Edits to a minibinder against an acyl-CoA thioesterase

The surface that the binder covered was an exposed strand edge of the target, an acyl-CoA thioesterase from the FCB group, together with its surroundings. Such an edge offers backbone hydrogen bonds to a partner strand. All structures and binding effects described here were computed, and none was measured.

Target sequence: MRQGESRFRVRYVESDQMGVVHHSNYIIWFEQGRTDYMREIGVDYADVEREGIFLPVAELHIRYGAPARYGDEVRVLTRVERVQSRAVTFAYEVFRADSDELLASGYTRLVAMDASGVARRLPDSIIARFADVAHAPAS

Starting binder, 75 residues: HLTGYEIYLRRWDTEVEVRGSHPGVIEALIRHDLDTGIAKLRLDFPDDTVILATVDPAQRLRIRQVRKADVTPDD

Structure prediction before any mutation:
Amino acid sequence: MRQGESRFRVRYVESDQMGVVHHSNYIIWFEQGRTDYMREIGVDYADVEREGIFLPVAELHIRYGAPARYGDEVRVLTRVERVQSRAVTFAYEVFRADSDELLASGYTRLVAMDASGVARRLPDSIIARFADVAHAPAS
Amino acid sequence: HLTGYEIYLRRWDTEVEVRGSHPGVIEALIRHDLDTGIAKLRLDFPDDTVILATVDPAQRLRIRQVRKADVTPDD
Repeated sequence: MRQGESRFRVRYVESDQMGVVHHSNYIIWFEQGRTDYMREIGVDYADVEREGIFLPVAELHIRYGAPARYGDEVRVLTRVERVQSRAVTFAYEVFRADSDELLASGYTRLVAMDASGVARRLPDSIIARFADVAHAPAS
Repeated sequence: HLTGYEIYLRRWDTEVEVRGSHPGVIEALIRHDLDTGIAKLRLDFPDDTVILATVDPAQRLRIRQVRKADVTPDD
């Protein structure tokens, strides 16, 4: 299965007084990783929006392992777990870059909607792009 | 060490943001029912404590603490 990689240096503002990254920042990392990966596979969000489709997050899951800390560099691995006619699910793994320790994992399910908030089919070309990477064998 | 949580719903988009201290949180699940606008949060802890929260479109927040065994399919 094809995947993307994004790297972030943990910033002081993302940390609590003990240097531990607040759990909400992992969600931001998921979003950035998803955005980077979509661009890499040729699913430009602007093209989707040009067809009047928006991709709100309907479900988000995070399992926390070890905490990220101020000064860490993290690697966010993103893949398409599954694509459906009206939805796409991305899966994520967050590693501490220097040790490959798994810090967190999870998924987001995005539902295609029009501007009025009604669920819509993803364009067939977009479904095909997601399906190509979701079914790709690990190399 | 459960200290506190900030949960809010951005009213005109579909993202749900959860803020809080999470020493001991081992799993989080957030679901946003896009038809009703209701968001649900589940936080699991190692001692089988589960925090369940619901935020509705009027930003009313309801929080329950339950045992993992007591979580129902509607949670």

At the start, the binder's first strand paired with the target's through backbone hydrogen bonds: I26 to target Y64, A28 to I62, I30 to L60 and H32 to A58. Every edit below was made in the binder, on the current lead, which was initially this design.

The first variant combined Y8->F and R19->L in the binder's first helix, where neither residue had steady contact with the target. The pair strengthened predicted binding greatly, and the variant became the current lead. F8 still made no steady contact and L19 only grazed target H23, but the binder shifted, bringing its Y5 onto target I27 and L60 and its L43 onto H23. A less polar helix face may have settled more easily, though neither edit can be credited separately.

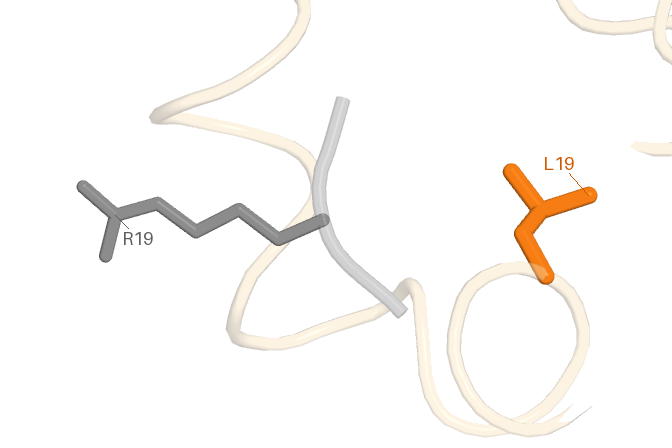
R19->L with the old binder overlaid on the new pose and no target residue near enough to draw; close-ups show old side chains gray, new ones orange and target residues blue. Each close-up shows one of several predicted models, with close polar atoms joined by dashes; the text goes by what most predictions agree on, which may be fewer bonds.

Next came L9->Y and L43->N. Helix residue L9 had rested on target S24 and I27, and L43, in the second strand, on target H23. The predicted consequence for complex formation was a large loss. No reliable placement of the binder emerged. A bulkier ring at 9 or a polar amide at 43 could have spoiled the leucines' packing.

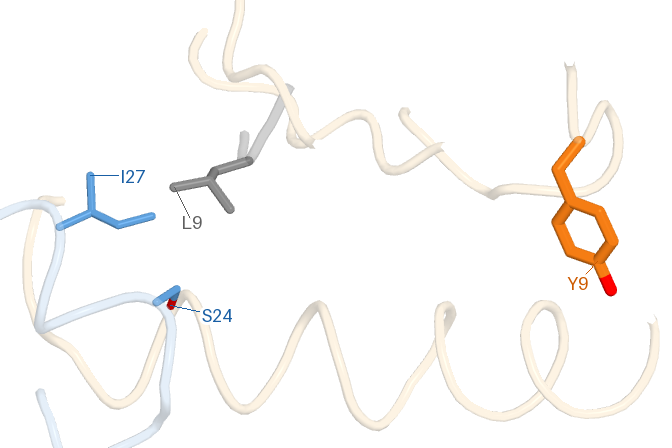
L9->Y overlaid on the lead's pose, with target S24 and I27.

Y5->F was paired with L43->M. Helix residue Y5 had lain against target I27, V57 and L60, and L43 against H23. Given these edits, modelled binding dropped sharply. The binder sat differently, with F5 out of steady contact and M43 on target H23, I62 and Y64. Even chemically mild substitutions could evidently accompany a change of pose.

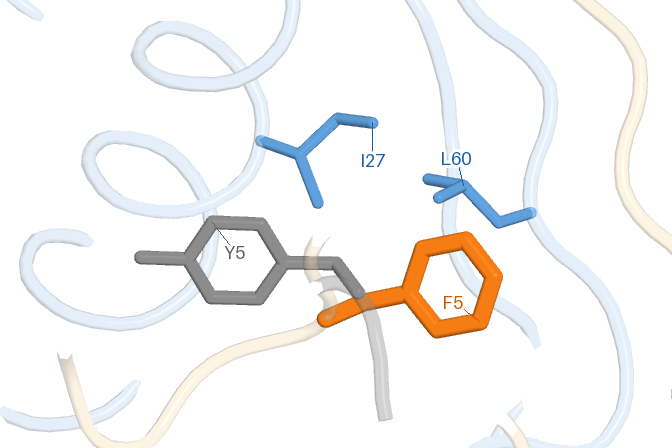
Y5->F beside target I27 and L60, with the old binder overlaid on the new pose.

Another variant carried G20->Y and E27->F. Helix residue G20 had just brushed target H23, while strand residue E27 packed and hydrogen-bonded with target H61 and formed a salt bridge to R63. The edits were expected to weaken binding severely. The complex had no dependable pose. A ring in place of glycine may have crowded the helix, but the change at 27 could also have contributed.

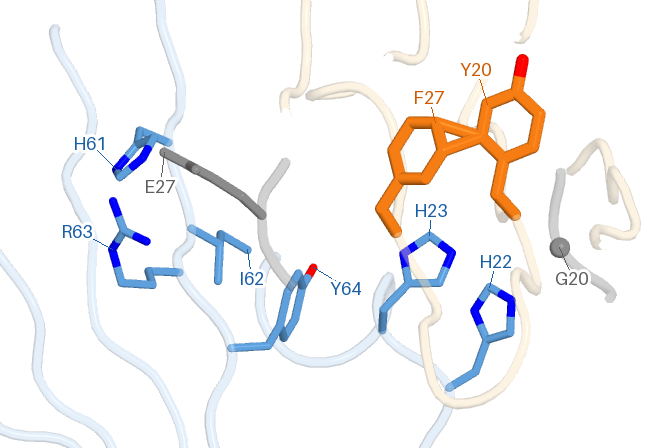
E27->F and G20->Y overlaid on the lead's pose, with target H22, H23, H61, I62, R63 and Y64.

E27->A alone removed the carboxylate that had engaged target H61 and R63. What it did to predicted binding was essentially nothing, and the lead kept E27. The alanine only skimmed target H61 through Y64. The salt bridge thus appeared dispensable, perhaps because exposed charges interact about as well with water as with each other.

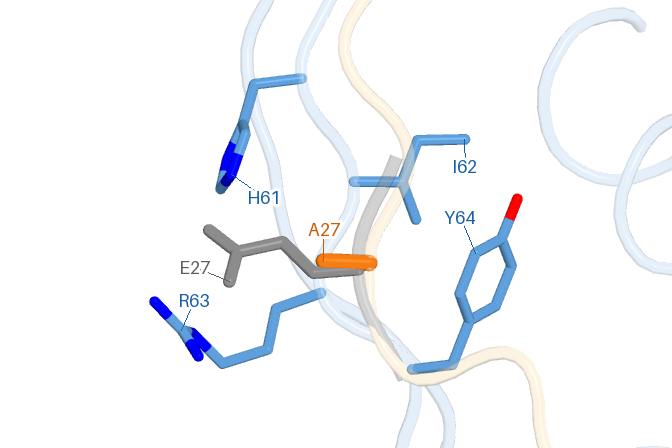
E27->A with target H61, I62, R63 and Y64.

E27->T and L43->K together altered the partner of target H61 and R63 and the leucine lying on target H23. They weakened computed binding greatly. The binder could not be placed with confidence. Since alanine had been tolerated at 27, a charge at hydrophobic position 43 was the likelier cause, although threonine was never tested alone.

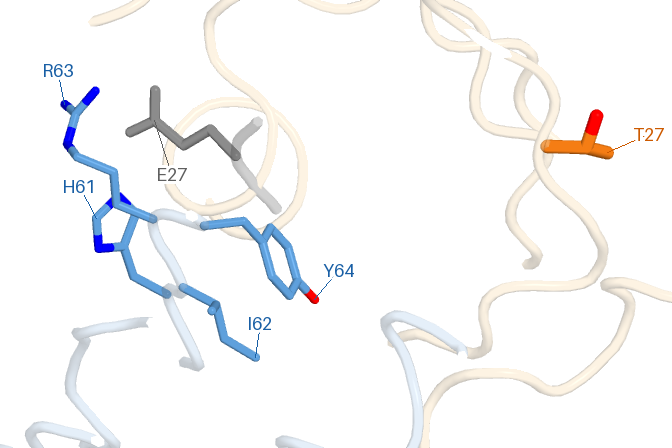
E27->T overlaid on the lead's pose, with target H61, I62, R63 and Y64.

I26->V shortened a strand residue that held target Y64 through its backbone. For complex formation, the prediction was no real difference, and I26 stayed. Valine preserved the hydrogen bond, while elsewhere binder Y5 left target I27 and L60 and binder D13 bonded to S24. Both side chains are branched and suit strands, which probably made the exchange easy.

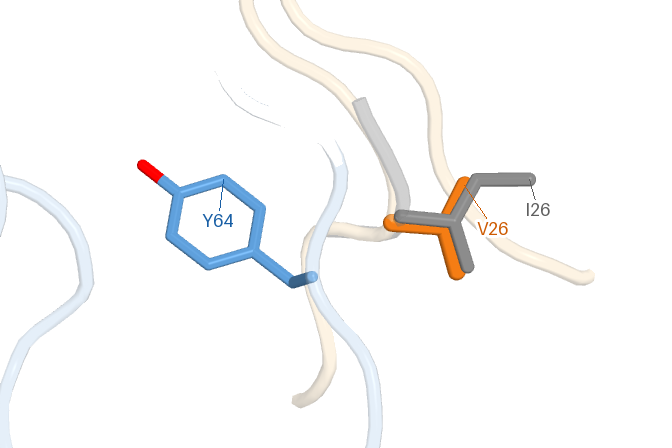
I26->V with target Y64.

V25->A trimmed the loop residue just before the first strand, which had packed against target H23 and Y64. Predicted binding rose substantially, and this variant became the current lead. A25 made a hydrogen bond to target H23 involving the backbone, and the binder moved. Its Y5 left target I27, V57 and L60 for F54, while its T3 and G4 hydrogen-bonded to the backbone of target A115. The smaller side chain seemingly let the binder reseat, with the helix's far end reaching a target loop.

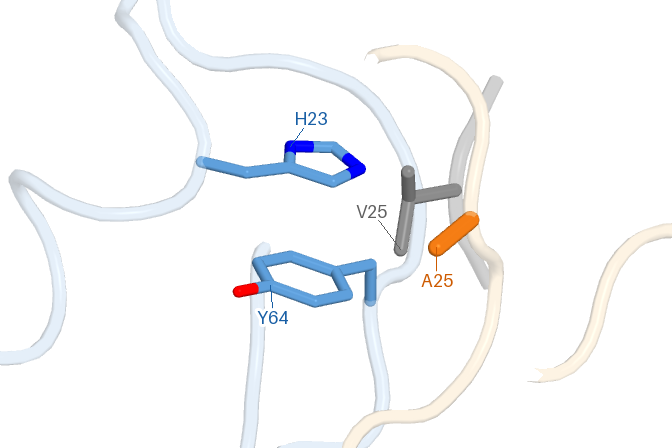
V25->A with target H23 and Y64.

G20->P changed a helix residue that now lightly touched target S24. It was expected to weaken binding by a wide margin. P20 had no steady contact, and the binder shifted, losing the T3 and G4 bonds to target A115 and the Y5 contact with F54. Proline lacks the amide hydrogen a helix uses and may have distorted it; the site may also have had little room for any side chain.

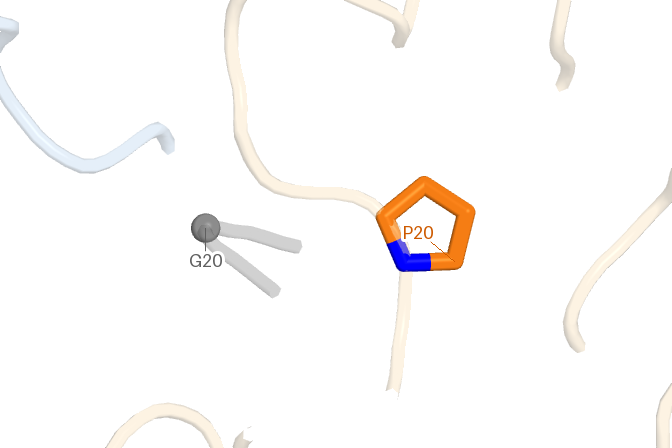
G20->P with the old binder overlaid on the new pose and no target residue near enough to draw.

L19->E put a charge on a helix residue that by now lay on target H23 and S24. Its modelled effect was to reduce binding heavily. E19 made no lasting contact, and the pose moved away from target A115 and F54. A carboxylate is costly to strip of water, so it probably could not sit where leucine had.

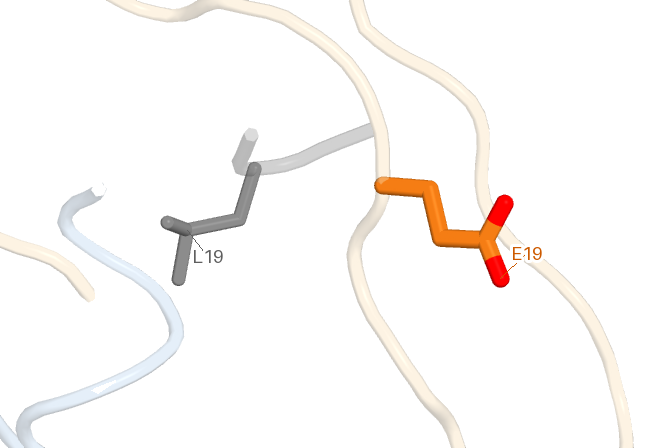
L19->E with the old binder overlaid on the new pose and no target residue near enough to draw.

G20->F came with L29->P. G20 had grazed target S24, and strand residue L29 had packed on target E59 and H61. The pair weakened predicted binding drastically. No credible pose was found. Either edit might have sufficed, since proline tends to disrupt strands and phenylalanine added bulk where there had been none.

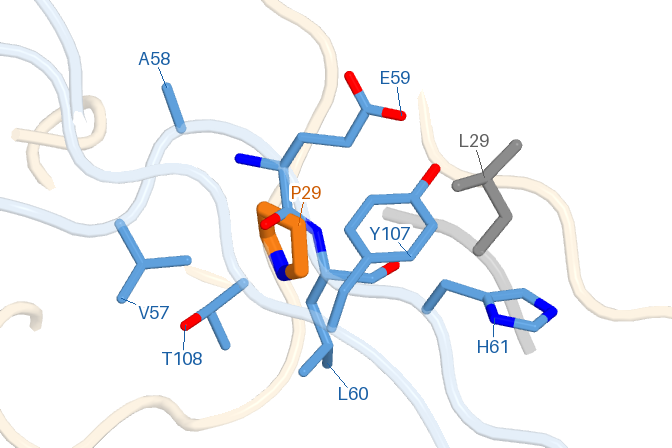
L29->P overlaid on the lead's pose, with target V57 through H61, Y107 and T108.

L19->M and L34->F replaced the helix leucine on target H23 and S24 and a loop leucine on target V111. The computed result for complex formation was a loss. M19 lay on target S24 and I27, and F34 spread over P56, V57, A58 and M113, while binder F8 lost A58 and M113. The new ring may have competed with F8 for the same patch, though methionine's share was unknown.

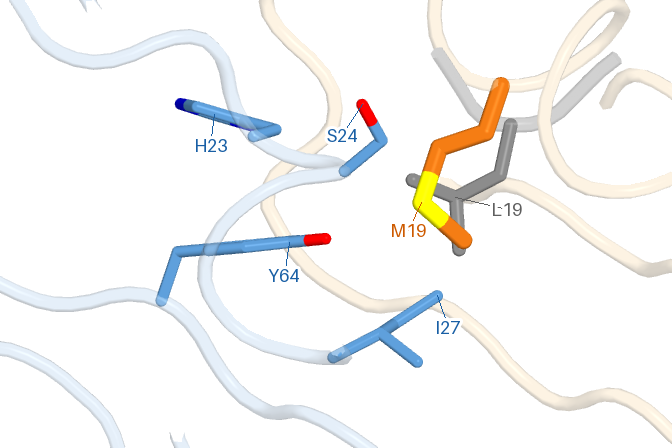
L19->M with target H23, S24, I27 and Y64.

A28->L enlarged a strand residue whose backbone paired with target I62. With it, predicted binding fell steeply. L28 kept that bond and added packing on target I27, L60, I62 and Y64, but the binder shifted and let go of A115 and F54. The leucine probably acted as a wedge, gaining local contact at the expense of the overall fit.

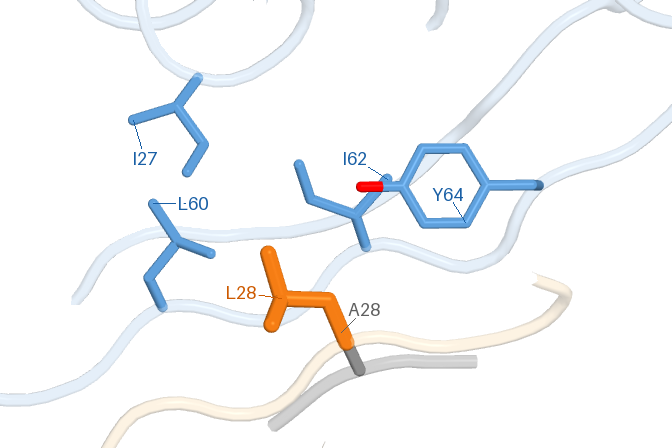
A28->L with target I27, L60, I62 and Y64.

W12->M was combined with I26->V. Helix residue W12 had covered target V57 through L60, and I26 had paired with target Y64. The combination was expected to weaken binding greatly. V26 retained the backbone bond, but M12 had no steady contact and binder V16 lost target I27. Losing the broad indole ring was the likely cause, as I26->V had been neutral in an earlier lead.

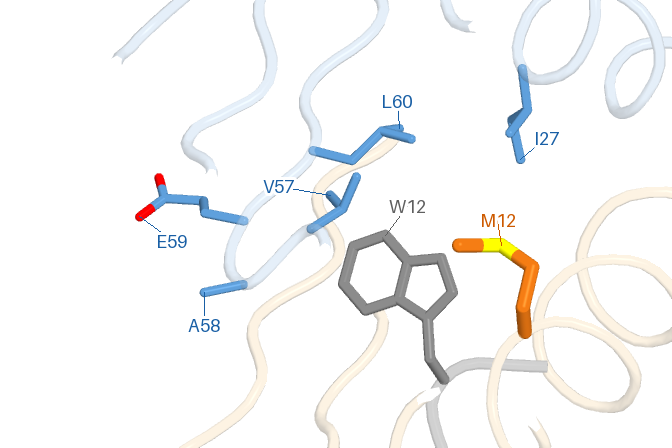
W12->M with target I27, V57, A58, E59 and L60.

A further variant joined F8->H to A28->L. In the current lead, helix residue F8 lay on target P56, V57, A58 and M113, and A28 paired with target I62. What the variant did to modelled binding was reduce it sharply. H8 lost steady contact, L28 pressed on target L60, I62 and Y64, and the shifted binder released A115 and F54. A polar ring may have suited this hydrophobic patch poorly, but A28->L alone had already caused a large predicted loss.

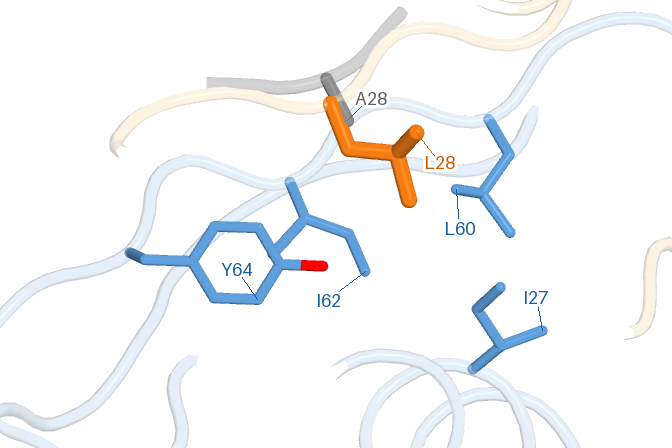
A28->L with target I27, L60, I62 and Y64.

Y5->E was tried with I26->V. Y5 had packed on target F54, P56, M113 and A115 and shared a backbone bond with A115; I26 had paired with Y64. These edits weakened predicted binding. V26 kept its bond, whereas E5 touched only target F54, and binder T3 lost its bond to A115. Glutamate probably could not replace an aromatic ring on so nonpolar a surface, even with binder I7 moving onto P56 and M113.

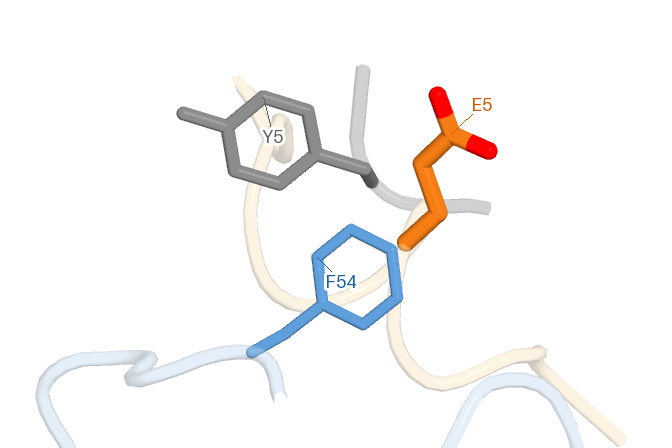
Y5->E beside target F54, with the old binder overlaid on the new pose.

A28->T and I30->H altered two strand residues, paired with target I62 and L60 respectively; I30 also packed on L60. The predicted effect on complex formation was a major loss. No trustworthy pose resulted. Both edits put larger or more polar groups on the same face of the strand, which plausibly disturbed its packing.

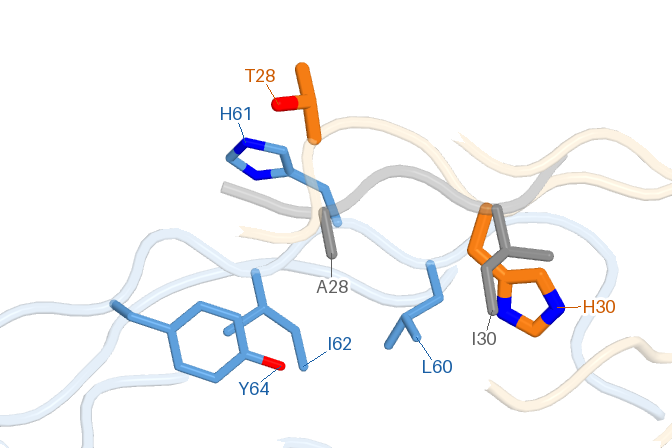
A28->T and I30->H overlaid on the lead's pose, with target L60, H61, I62 and Y64.

W12->M on its own replaced the ring spanning target V57 through L60. Given this edit, computed binding dropped. M12 only brushed target I27 and L60, suggesting that a flexible chain could not stand in for the flat indole. The decline was milder than with I26->V included, a difference the contacts did not clearly explain.

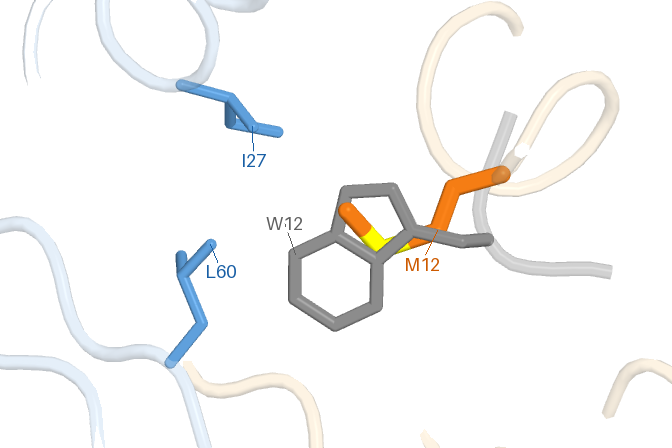
W12->M beside target I27 and L60, with the old binder overlaid on the new pose.

The best design overall carried Y8->F, R19->L and V25->A. It was predicted to bind far better than the start, with a confidently modelled interface.

Final binder: HLTGYEIFLRRWDTEVEVLGSHPGAIEALIRHDLDTGIAKLRLDFPDDTVILATVDPAQRLRIRQVRKADVTPDD

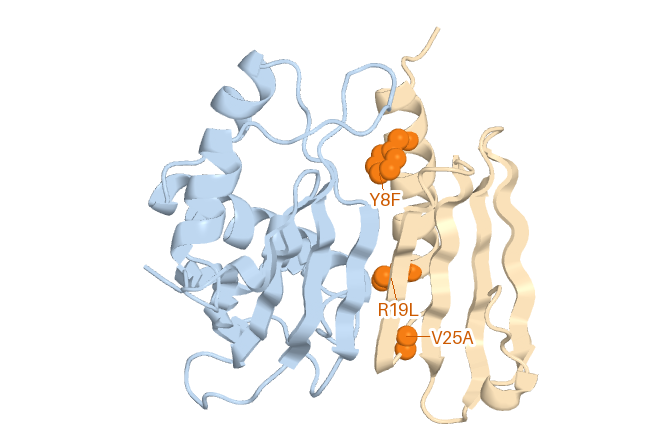
The final complex, with the target pale blue, the binder pale orange and side chains that differ from the start as orange spheres.

The predictions favored a binder that paired its strand, through positions 26, 28, 30 and 32, with target Y64, I62, L60 and A58, and laid a hydrophobic helix face alongside. That face carried aromatic rings at 5, 8 and 12, covering target F54, P56 through L60 and M113, and leucine at 19 against target H23 and S24. Binder positions 3 to 5 hydrogen-bonded to the backbone of target A115, a hold that many weaker variants lost.

Small residues were favored at binder positions 20 (glycine), 25 and 28 (alanine), while 27 tolerated alanine and 26 valine in an earlier lead. The predictions argued against glutamate at 19, proline at 20, leucine at 28 and methionine at 12. Less certainly, because they came only in pairs, they also disfavored polar residues at 5, 8, 30 and 43, proline at 29 and rings at 20 and 34.